# Substitutions in a minibinder against a 2OG-Fe(II) oxygenase

The target is a 2OG-Fe(II) oxygenase from Burkholderiales.

Target sequence: MARVSQGAARSLRPDVRGDQIHWLEAGQSEACDRYLAIMEMLRIALNRGLCLGLEEYESHFAFYAPGASYLRHRDQFRHDDSRTVSVIVYLNADWLPEHGGALRLHPEGLAMRDISPVGSRIAVFLSADMLHEVLPATRDRLSLTGWFRRRA

Starting binder: EKFFEIDFFKKDGKYKVKIKNSEDKKFGDVFAKLLSSSSSSSSSSSEFELSASSESLFEFIEELKSLL

Folding the sequences together gives this model.
């Protein structure tokens, strides 16, 4: 947490994404290493169960100040489609509906869905297919967001 | 249809997980098998008892929440 603003890669386009981020790297702390080890077990399980060919996992904390948002996007980039499974771990205590801040999903051909960022909730989706946005909240909104990646 | 939610919670002194909105059974089943004890039945309930490794994840999440 101490390096959120220092290590953060705030978008050069704050009108598009308003979060501050801090990437997790092995060796930063014992807690970080515990998390990354758990996610490595999940990578192996996903490969066995779904034959996805996942080779790595990357993640960062994402912090949104009140009013900050993220416009509709997909997690894959036009020239880099290696992100395959998106995993968002929500860390907010005592979240209520009036706080806002939903992850709004726009699944192709279906009605949109809002997922509230309630602490101890994890949202999971395929990175190529899921158009989504983060709606503004009235309080600080924190998540641990990551991606399982295939070979680039 | 290829998304789902996972809620961690405590009930009756046990760590539990609920998987919601999983329309792709294969996708959800991989997470359920990883997160739950091997003796849990996924067909009779959406709530499962956490495996030991998944309790660590839940505890990690709870630790981070307390620092906010």
């Amino acid at each position: 947490m101490a390096r959120v603003s220092q290590g953060a890669a705030r978008s050069l386009r704050p009108d598009v994404r308003g979060d501050q981020i801090h990437w997790l790297e092995a060796g930063q702390s014992e807690a970080c290493d515990r998390y990354l080890a758990i996610m490595e077990m999940l990578r192996i399980a996903l490969n066995r169960g779904l034959c996805l060919g996942l080779e790595e996992y990357e993640s960062h904390f994402a912090f949104y100040a009140p009013g900050a948002s993220y416009l509709r996007h997909r997690d894959q980039f036009r020239h880099d489609d290696s992100r395959t499974v998106s995993v968002i771990v929500y860390l907010n205590a005592d979240w209520l509906p009036e706080h806002g801040g939903a992850l709004r999903l726009h699944p192709e051909g279906l009605a949109m869905r809002d997922i509230s960022p309630v602490g101890s909730r994890i949202a999971v989706f395929l990175s190529a297919d899921m158009l989504h946005e983060v709606l503004p909240a009235t309080r600080d909104r924190l998540s641990l967001t990551g991606w399982f990646r295939r070979r680039a | 249809e290829k998304f789902f939610e996972i809620d961690f919670f405590k009930k009756d002194g046990k760590y539990k997980v609920k998987i919601k909105n999983s329309e792709d059974k294969k996708f959800g089943d991989v997470f359920a098998k990883l997160l739950s004890s091997s003796s849990s039945s996924s067909s009779s309930s959406s709530e499962f008892e956490l495996s030991a490794s998944s309790e660590s994840l839940f505890e990690f999440i709870e630790e981070l929440k307390s620092l906010l």

All structures and binding outcomes here are computed predictions, not measurements.

## Design 1: L57→I + F60→I + L64→V

In the binder's second helix, L57 touches target Y35 and I38, F60 touches target A31 and Y35, and L64 touches target F61 and L91.

Versus the starting design, our first incumbent, this variant is probably the weaker binder and is dropped. It has no reliable modelled placement, so contacts cannot explain the loss. Three β-branched side chains may destabilize the helix.

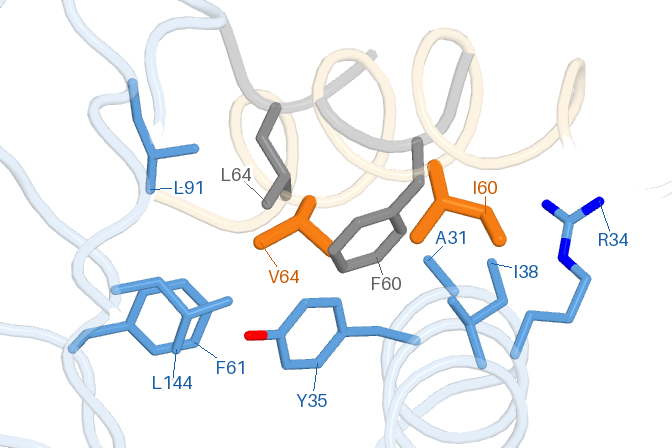
F60→I and L64→V near target Y35, F61 and L91, with old side chains gray, new ones orange and target residues blue. The close-ups each come from a single predicted structure, whose polar contacts are dashed; the text counts only contacts that most of the models share.

## Design 2: E1→N + E23→P + F31→W

Binder E1 grazes target P107 and L110, while loop residue E23 has no lasting contact. F31, in the first helix, meets target L42, L46 and V124.

With these substitutions, the complex is predicted to be more stable, making this the incumbent. N1 settles against target P107 and L110 and hydrogen-bonds to the E108 backbone. W31 additionally reaches target V87, while P23 stays free. The new hydrogen bond and fuller hydrophobic packing could each contribute.

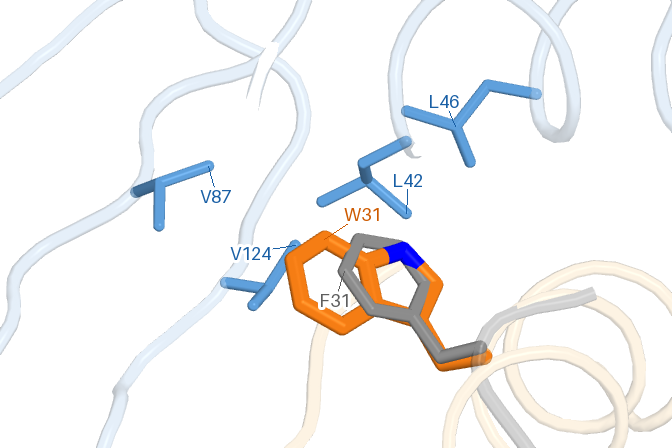
F31→W among target L42, L46, V87 and V124.

## Design 3: N21→E + F27→M + E62→L

On the binder, second-strand N21 touches target R113, first-helix F27 covers target L50, V124 and L126, and second-helix E62 hydrogen-bonds to target S120.

After these substitutions, predicted affinity is much lower. E21 leaves target R113 despite their opposite charges, M27 retains only target L50, and L62 cannot form the hydrogen bond. Losses at separate sites probably add up.

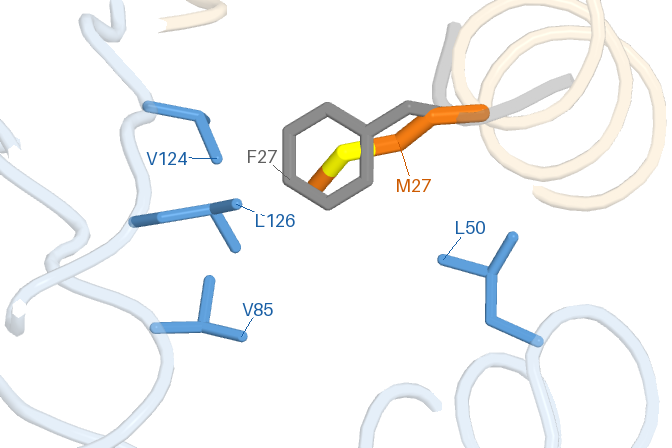
F27→M beside target L50, V124 and L126.

## Design 4: F3→I + E5→D + F27→H

In the binder's first strand, F3 nestles among target L105, P107, L110, F125 and M130, and E5 touches target I115 and salt-bridges R121. Binder F27 covers target L50, V124 and L126.

The prediction is greatly weakened binding relative to the incumbent. No dependable bound structure emerges. Removing the ring at position 3 and putting polar histidine against a hydrophobic patch are possible causes.

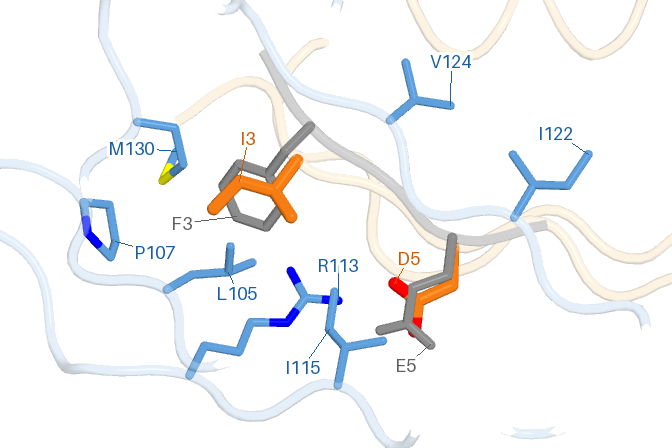
F3→I and E5→D near target L105, I115 and M130.

## Design 5: F4→I + E5→Q + I6→V

Binder F4 and I6 pair through their backbones with target V124 and I122, respectively, and also pack against them. Between them, E5 touches target I115 and salt-bridges R121.

Versus the incumbent, this variant is probably the stronger binder, and it takes over. I4 and V6 preserve pairing and packing, while Q5 rests on target I115 and R121 without a salt bridge. The contacts show no obvious gain; the new residues may simply suit the paired strand better.

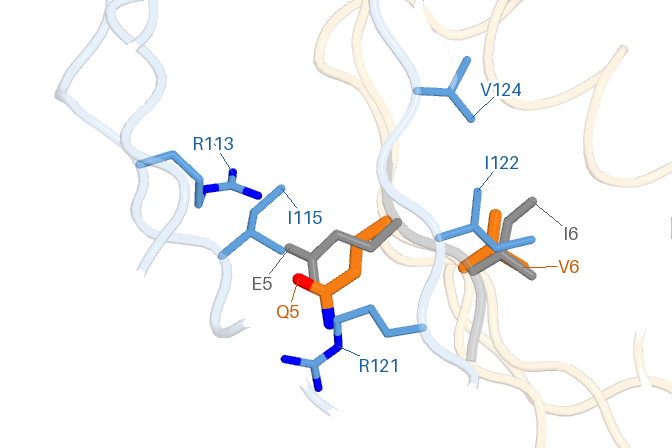
E5→Q and I6→V alongside target I115, R121 and I122.

## Design 6: D7→L + V30→S + E63→S

Binder D7, on the first strand, and E63, on the second helix, form salt bridges with target R121 and R34, respectively. First-helix V30 lies against target G49 and L50.

With these substitutions, the complex is expected to be far less stable. Both bridges vanish, although L7 touches target R121, and S30 keeps only target L50. Lost charge pairing and reduced hydrophobic cover may share the blame.

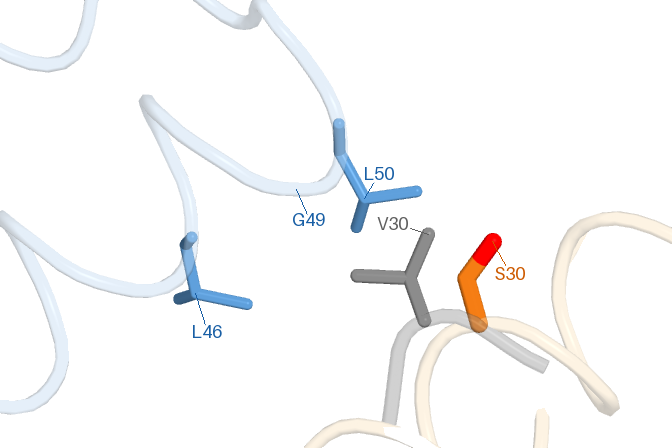
V30→S next to target L46, G49 and L50.

## Design 7: V30→T + F60→L + E63→G

Binder V30 touches target G49 and L50, F60 rests on target A31 and Y35, and E63 pairs with target R34.

After these substitutions, predicted affinity is about the same, so the incumbent stays. T30, shaped like valine, keeps both contacts, and L60 meets target R34 and Y35. G63 gives up the salt bridge, suggesting that this pairing is dispensable here.

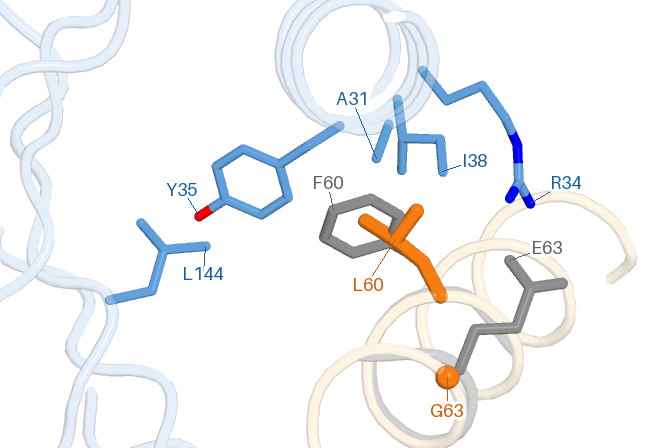
F60→L and E63→G facing target A31, R34 and Y35.

## Design 8: N1→Q + Q5→M + I61→M

Binder N1 hydrogen-bonds to the target E108 backbone, Q5 touches target I115 and R121, and second-helix I61 touches target V89 and S120.

This combination is predicted to weaken binding relative to the incumbent. Q1 reaches target D129 and M130 but loses the hydrogen bond. M5 keeps the same neighbors, and M61 adds target L91 and I122. Extra contacts may not repay the lost bond and the cost of ordering flexible methionines.

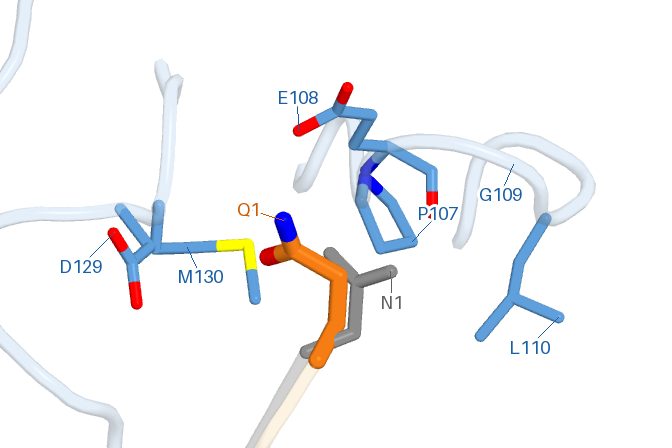
N1→Q near target P107, E108, D129 and M130.

## Design 9: F3→Y + F27→L + S66→Y

Binder F3 occupies the pocket of target L105, P107, R113, F125 and M130. F27 covers target L50, V124 and L126, while second-helix S66 has no steady partner.

Versus the incumbent, this variant is probably an equally good binder, and it is not adopted. Y3 keeps the pocket contacts, L27 retains only target V124, and Y66 brushes target A93. The pocket apparently accepts either aromatic ring.

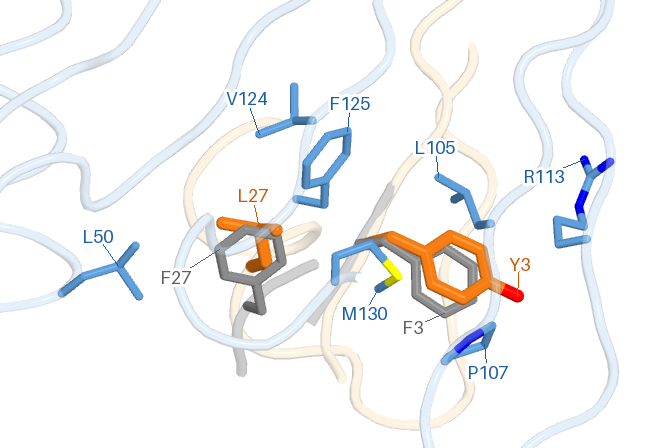
F3→Y and F27→L with target L50, L105, V124 and F125.

## Design 10: F27→M + W31→L + K65→H

Binder F27 touches target L50, V124 and L126, and W31 touches target L46 and V124. Second-helix K65 lies along target L91 and G119 and hydrogen-bonds to S120.

With these substitutions, the modelled complex is much less stable. M27 and L31 both lose target V124, with L31 touching only target L42. H65 keeps its packing but not the hydrogen bond. Weaker anchoring of both helices is a likely explanation.

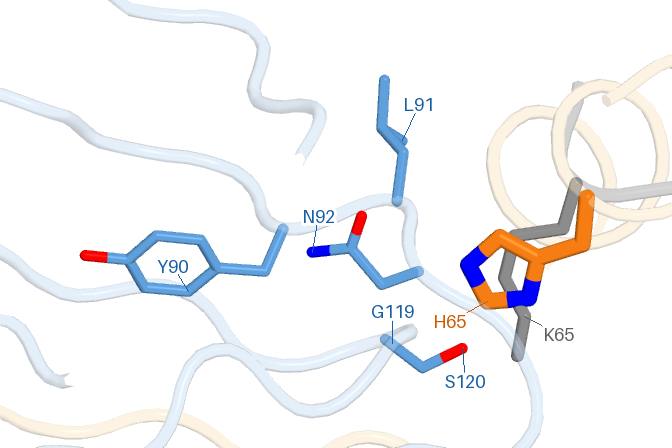
K65→H beside target L91, G119 and S120.

## Design 11: S56→Q + L57→Y + K65→R

In the binder's second helix, S56 touches target I38, L57 touches target Y35 and I38, and K65 hydrogen-bonds to target S120.

After these substitutions, computed affinity is far lower. Q56 disengages, Y57 shifts to target I122, and R65 bonds to the target N92 backbone instead. Binder F8 also loses its backbone pairing with target S120, so the larger side chains may disturb both helix and strand.

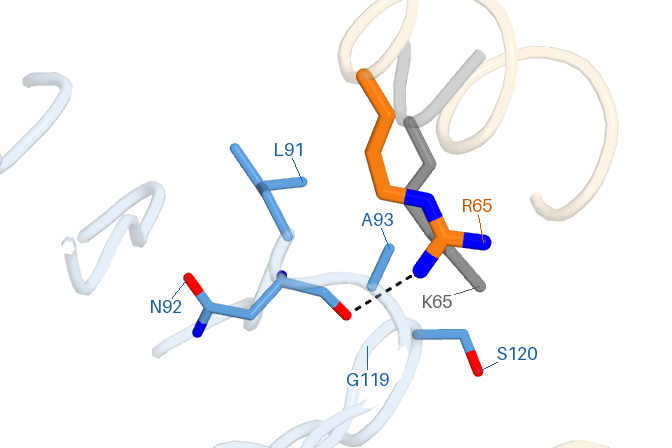
K65→R near target L91, N92 and S120.

## Design 12: F8→L + F60→E

First-strand binder F8 pairs with the target S120 backbone and touches I122. Binder F60 rests on target A31 and Y35.

The prediction is essentially unchanged binding, and the incumbent stays. L8 keeps the pairing but loses target I122. E60 retains its neighbors, adds target I38 and salt-bridges R34. That bridge may offset lost packing, including that of binder L64 on target F61 and L91.

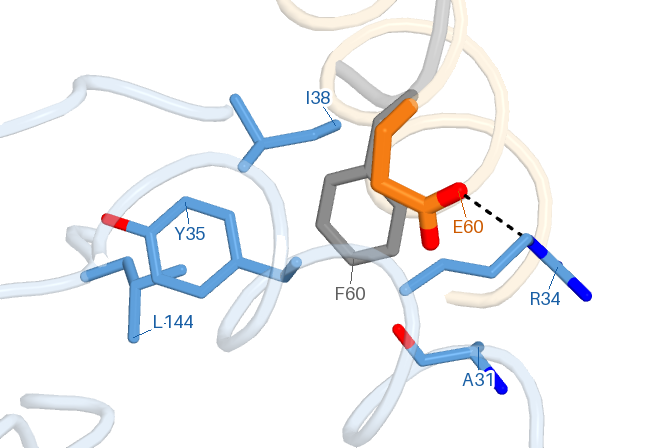
F60→E among target A31, R34, Y35 and I38.

## Design 13: F27→L + S54→G

Binder F27 spans target L50, V124 and L126, whereas second-helix S54 makes no persistent contact.

Versus the incumbent, this variant is probably the stronger binder, and both substitutions carry forward. L27 touches only target V124, and G54 remains free. Elsewhere, binder K26 gains target L50, N1 gains target M130 and F3 gains target L110, while other contacts lapse. The binder may settle differently, but leucine alone cannot be credited, as it brings no net gain in design 9.

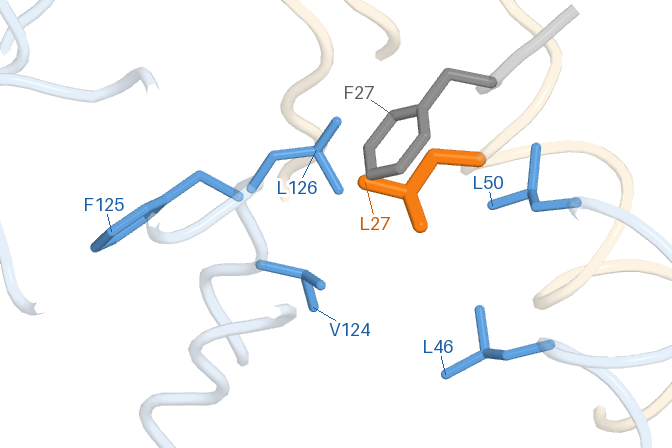
F27→L beside target L50, V124 and L126.

## Design 14: K2→R + F3→L

First-strand binder K2 touches target L126 and pairs with its backbone. Binder F3 fills the adjacent pocket.

With these substitutions, the complex is predicted to be far less stable. R2 loses the backbone bond, and L3 gains target I115 but loses P107, L110 and M130. Together with design 4, this suggests the pocket prefers a ring, although neither design isolates position 3.

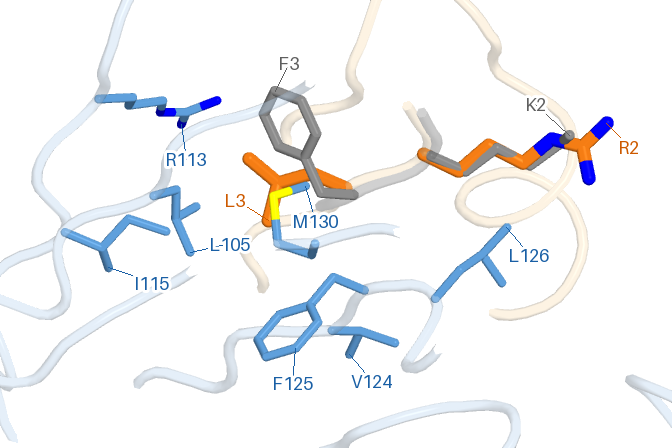
K2→R and F3→L near target L105, F125, L126 and M130.

## Design 15: F3→Y + L64→Q + K65→T

Binder F3 sits in its pocket, L64 touches target F61 and L91, and K65 contacts target L91, G119 and S120.

After these substitutions, expected affinity is about the same, leaving the incumbent in place. Y3 keeps the pocket except target L110, Q64 retains target L91, and T65 meets target L91 and A93. Binder positions 62 and 65 both stop hydrogen-bonding to target S120, so those bonds seem nonessential.

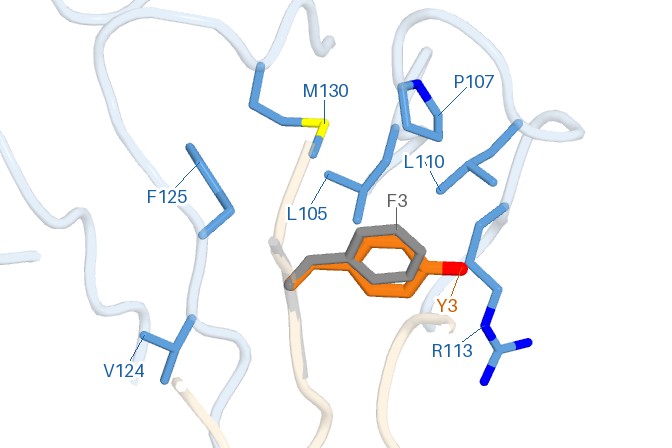
F3→Y among target L105, P107, L110 and F125.

## Design 16: F3→Y + S53→T

Binder F3 contacts the pocket around target F125, and second-helix S53 just reaches target M41.

Binding is predicted to be about level with the incumbent, which is retained. T53 sits more firmly on target M41, Y3 again loses target L110, and binder N1 loses target M130. These small changes may cancel.

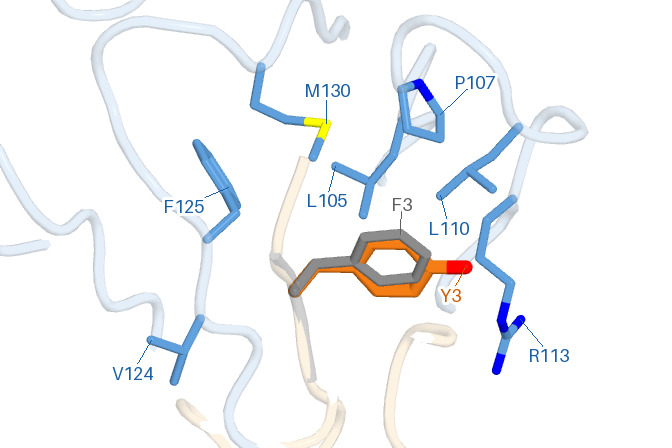
F3→Y with target L110, R113, F125 and M130.

## Design 17: P23→D + S53→R + L57→D

Binder P23 now touches target L110, S53 skims target M41, and L57 rests against target Y35 and I38.

Versus the incumbent, this variant is probably a much weaker binder. Its placement is too uncertain to assign contacts. Burying aspartate against the hydrophobic target helix would be costly, though the other substitutions may also matter.

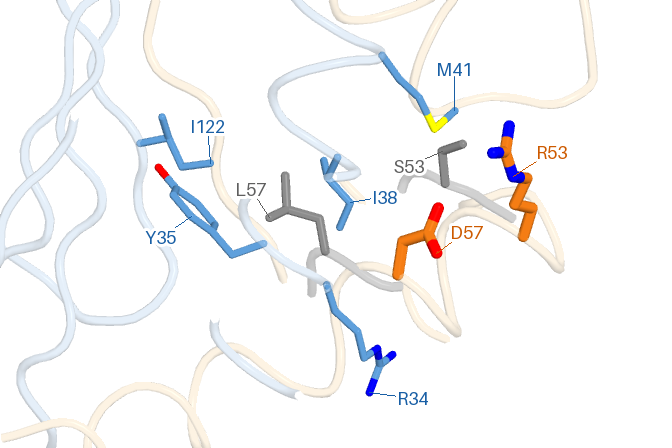
S53→R and L57→D near target Y35, I38 and M41.

## Design 18: N1→Q + Q5→E + L27→F

Binder N1 hydrogen-bonds to the target E108 backbone, Q5 touches target I115 and R121, and L27 touches target V124.

With these substitutions, the complex is expected to be less stable. E5 forms salt bridges with target R113 and R121, and F27 regains target L50. However, Q1 again loses the hydrogen bond, binder W31 loses target V87 and I122, and binder K20 approaches the like-charged target R121. These costs plausibly outweigh the bridges.

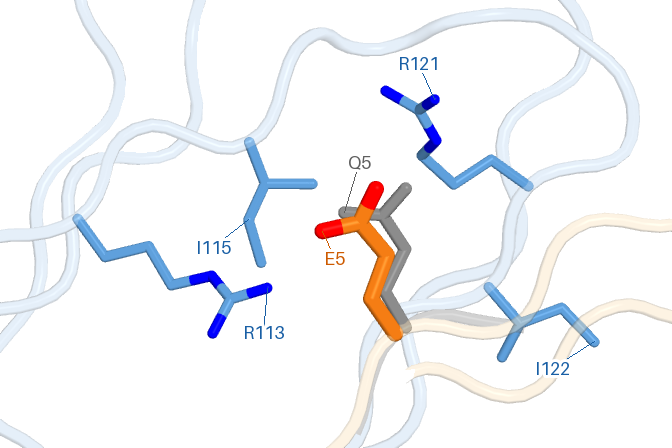
Q5→E beside target R113, I115 and R121.

## The resulting binder

Design 13 is the best overall, with predicted binding far stronger than at the start. It carries E1→N + F4→I + E5→Q + I6→V + E23→P + F27→L + F31→W + S54→G.

Final binder: NKFIQVDFFKKDGKYKVKIKNSPDKKLGDVWAKLLSSSSSSSSSSSEFELSASGESLFEFIEELKSLL

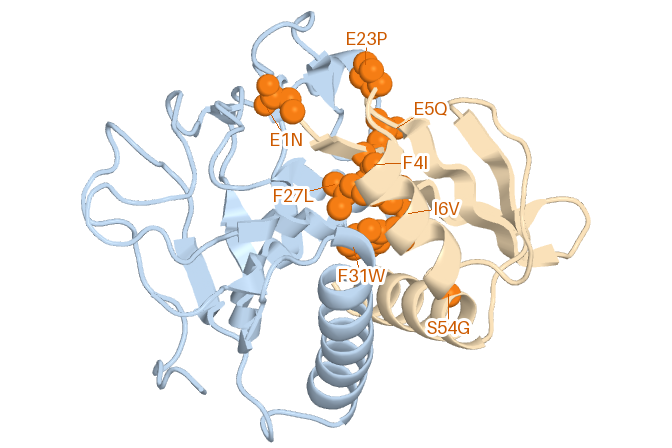
The final complex, with the target pale blue, the binder pale orange and side chains that differ from the start as orange spheres.

## What this target wants from a binder

The predictions favor a binder strand whose positions 2, 4, 6 and 8 pair with the backbones of target L126, V124, I122 and S120. Because substitutions come in groups, side-chain preferences remain inferences. Binder position 3 favors phenylalanine or tyrosine, I4, Q5 and V6 work well together, and N1 makes a hydrogen bond that glutamine misses. Binder D7 seems worth keeping opposite target R121.

In the binder's helices, the predictions favor L27 and W31 over target V124, valine or threonine at 30, and leucine at 57 against target Y35 and I38. Binder I61 adds hydrophobic packing on target V89 and I122, while positions 60, 63, 64 and 65 tolerate some change.

Combinations predicted to weaken binding include those with an aliphatic residue at 3, methionine or histidine at 27, serine at 30, leucine at 31, or isoleucine, tyrosine or aspartate at 57. Avoiding these, and preserving strand pairing and hydrophobic fit, appears more useful than adding salt bridges.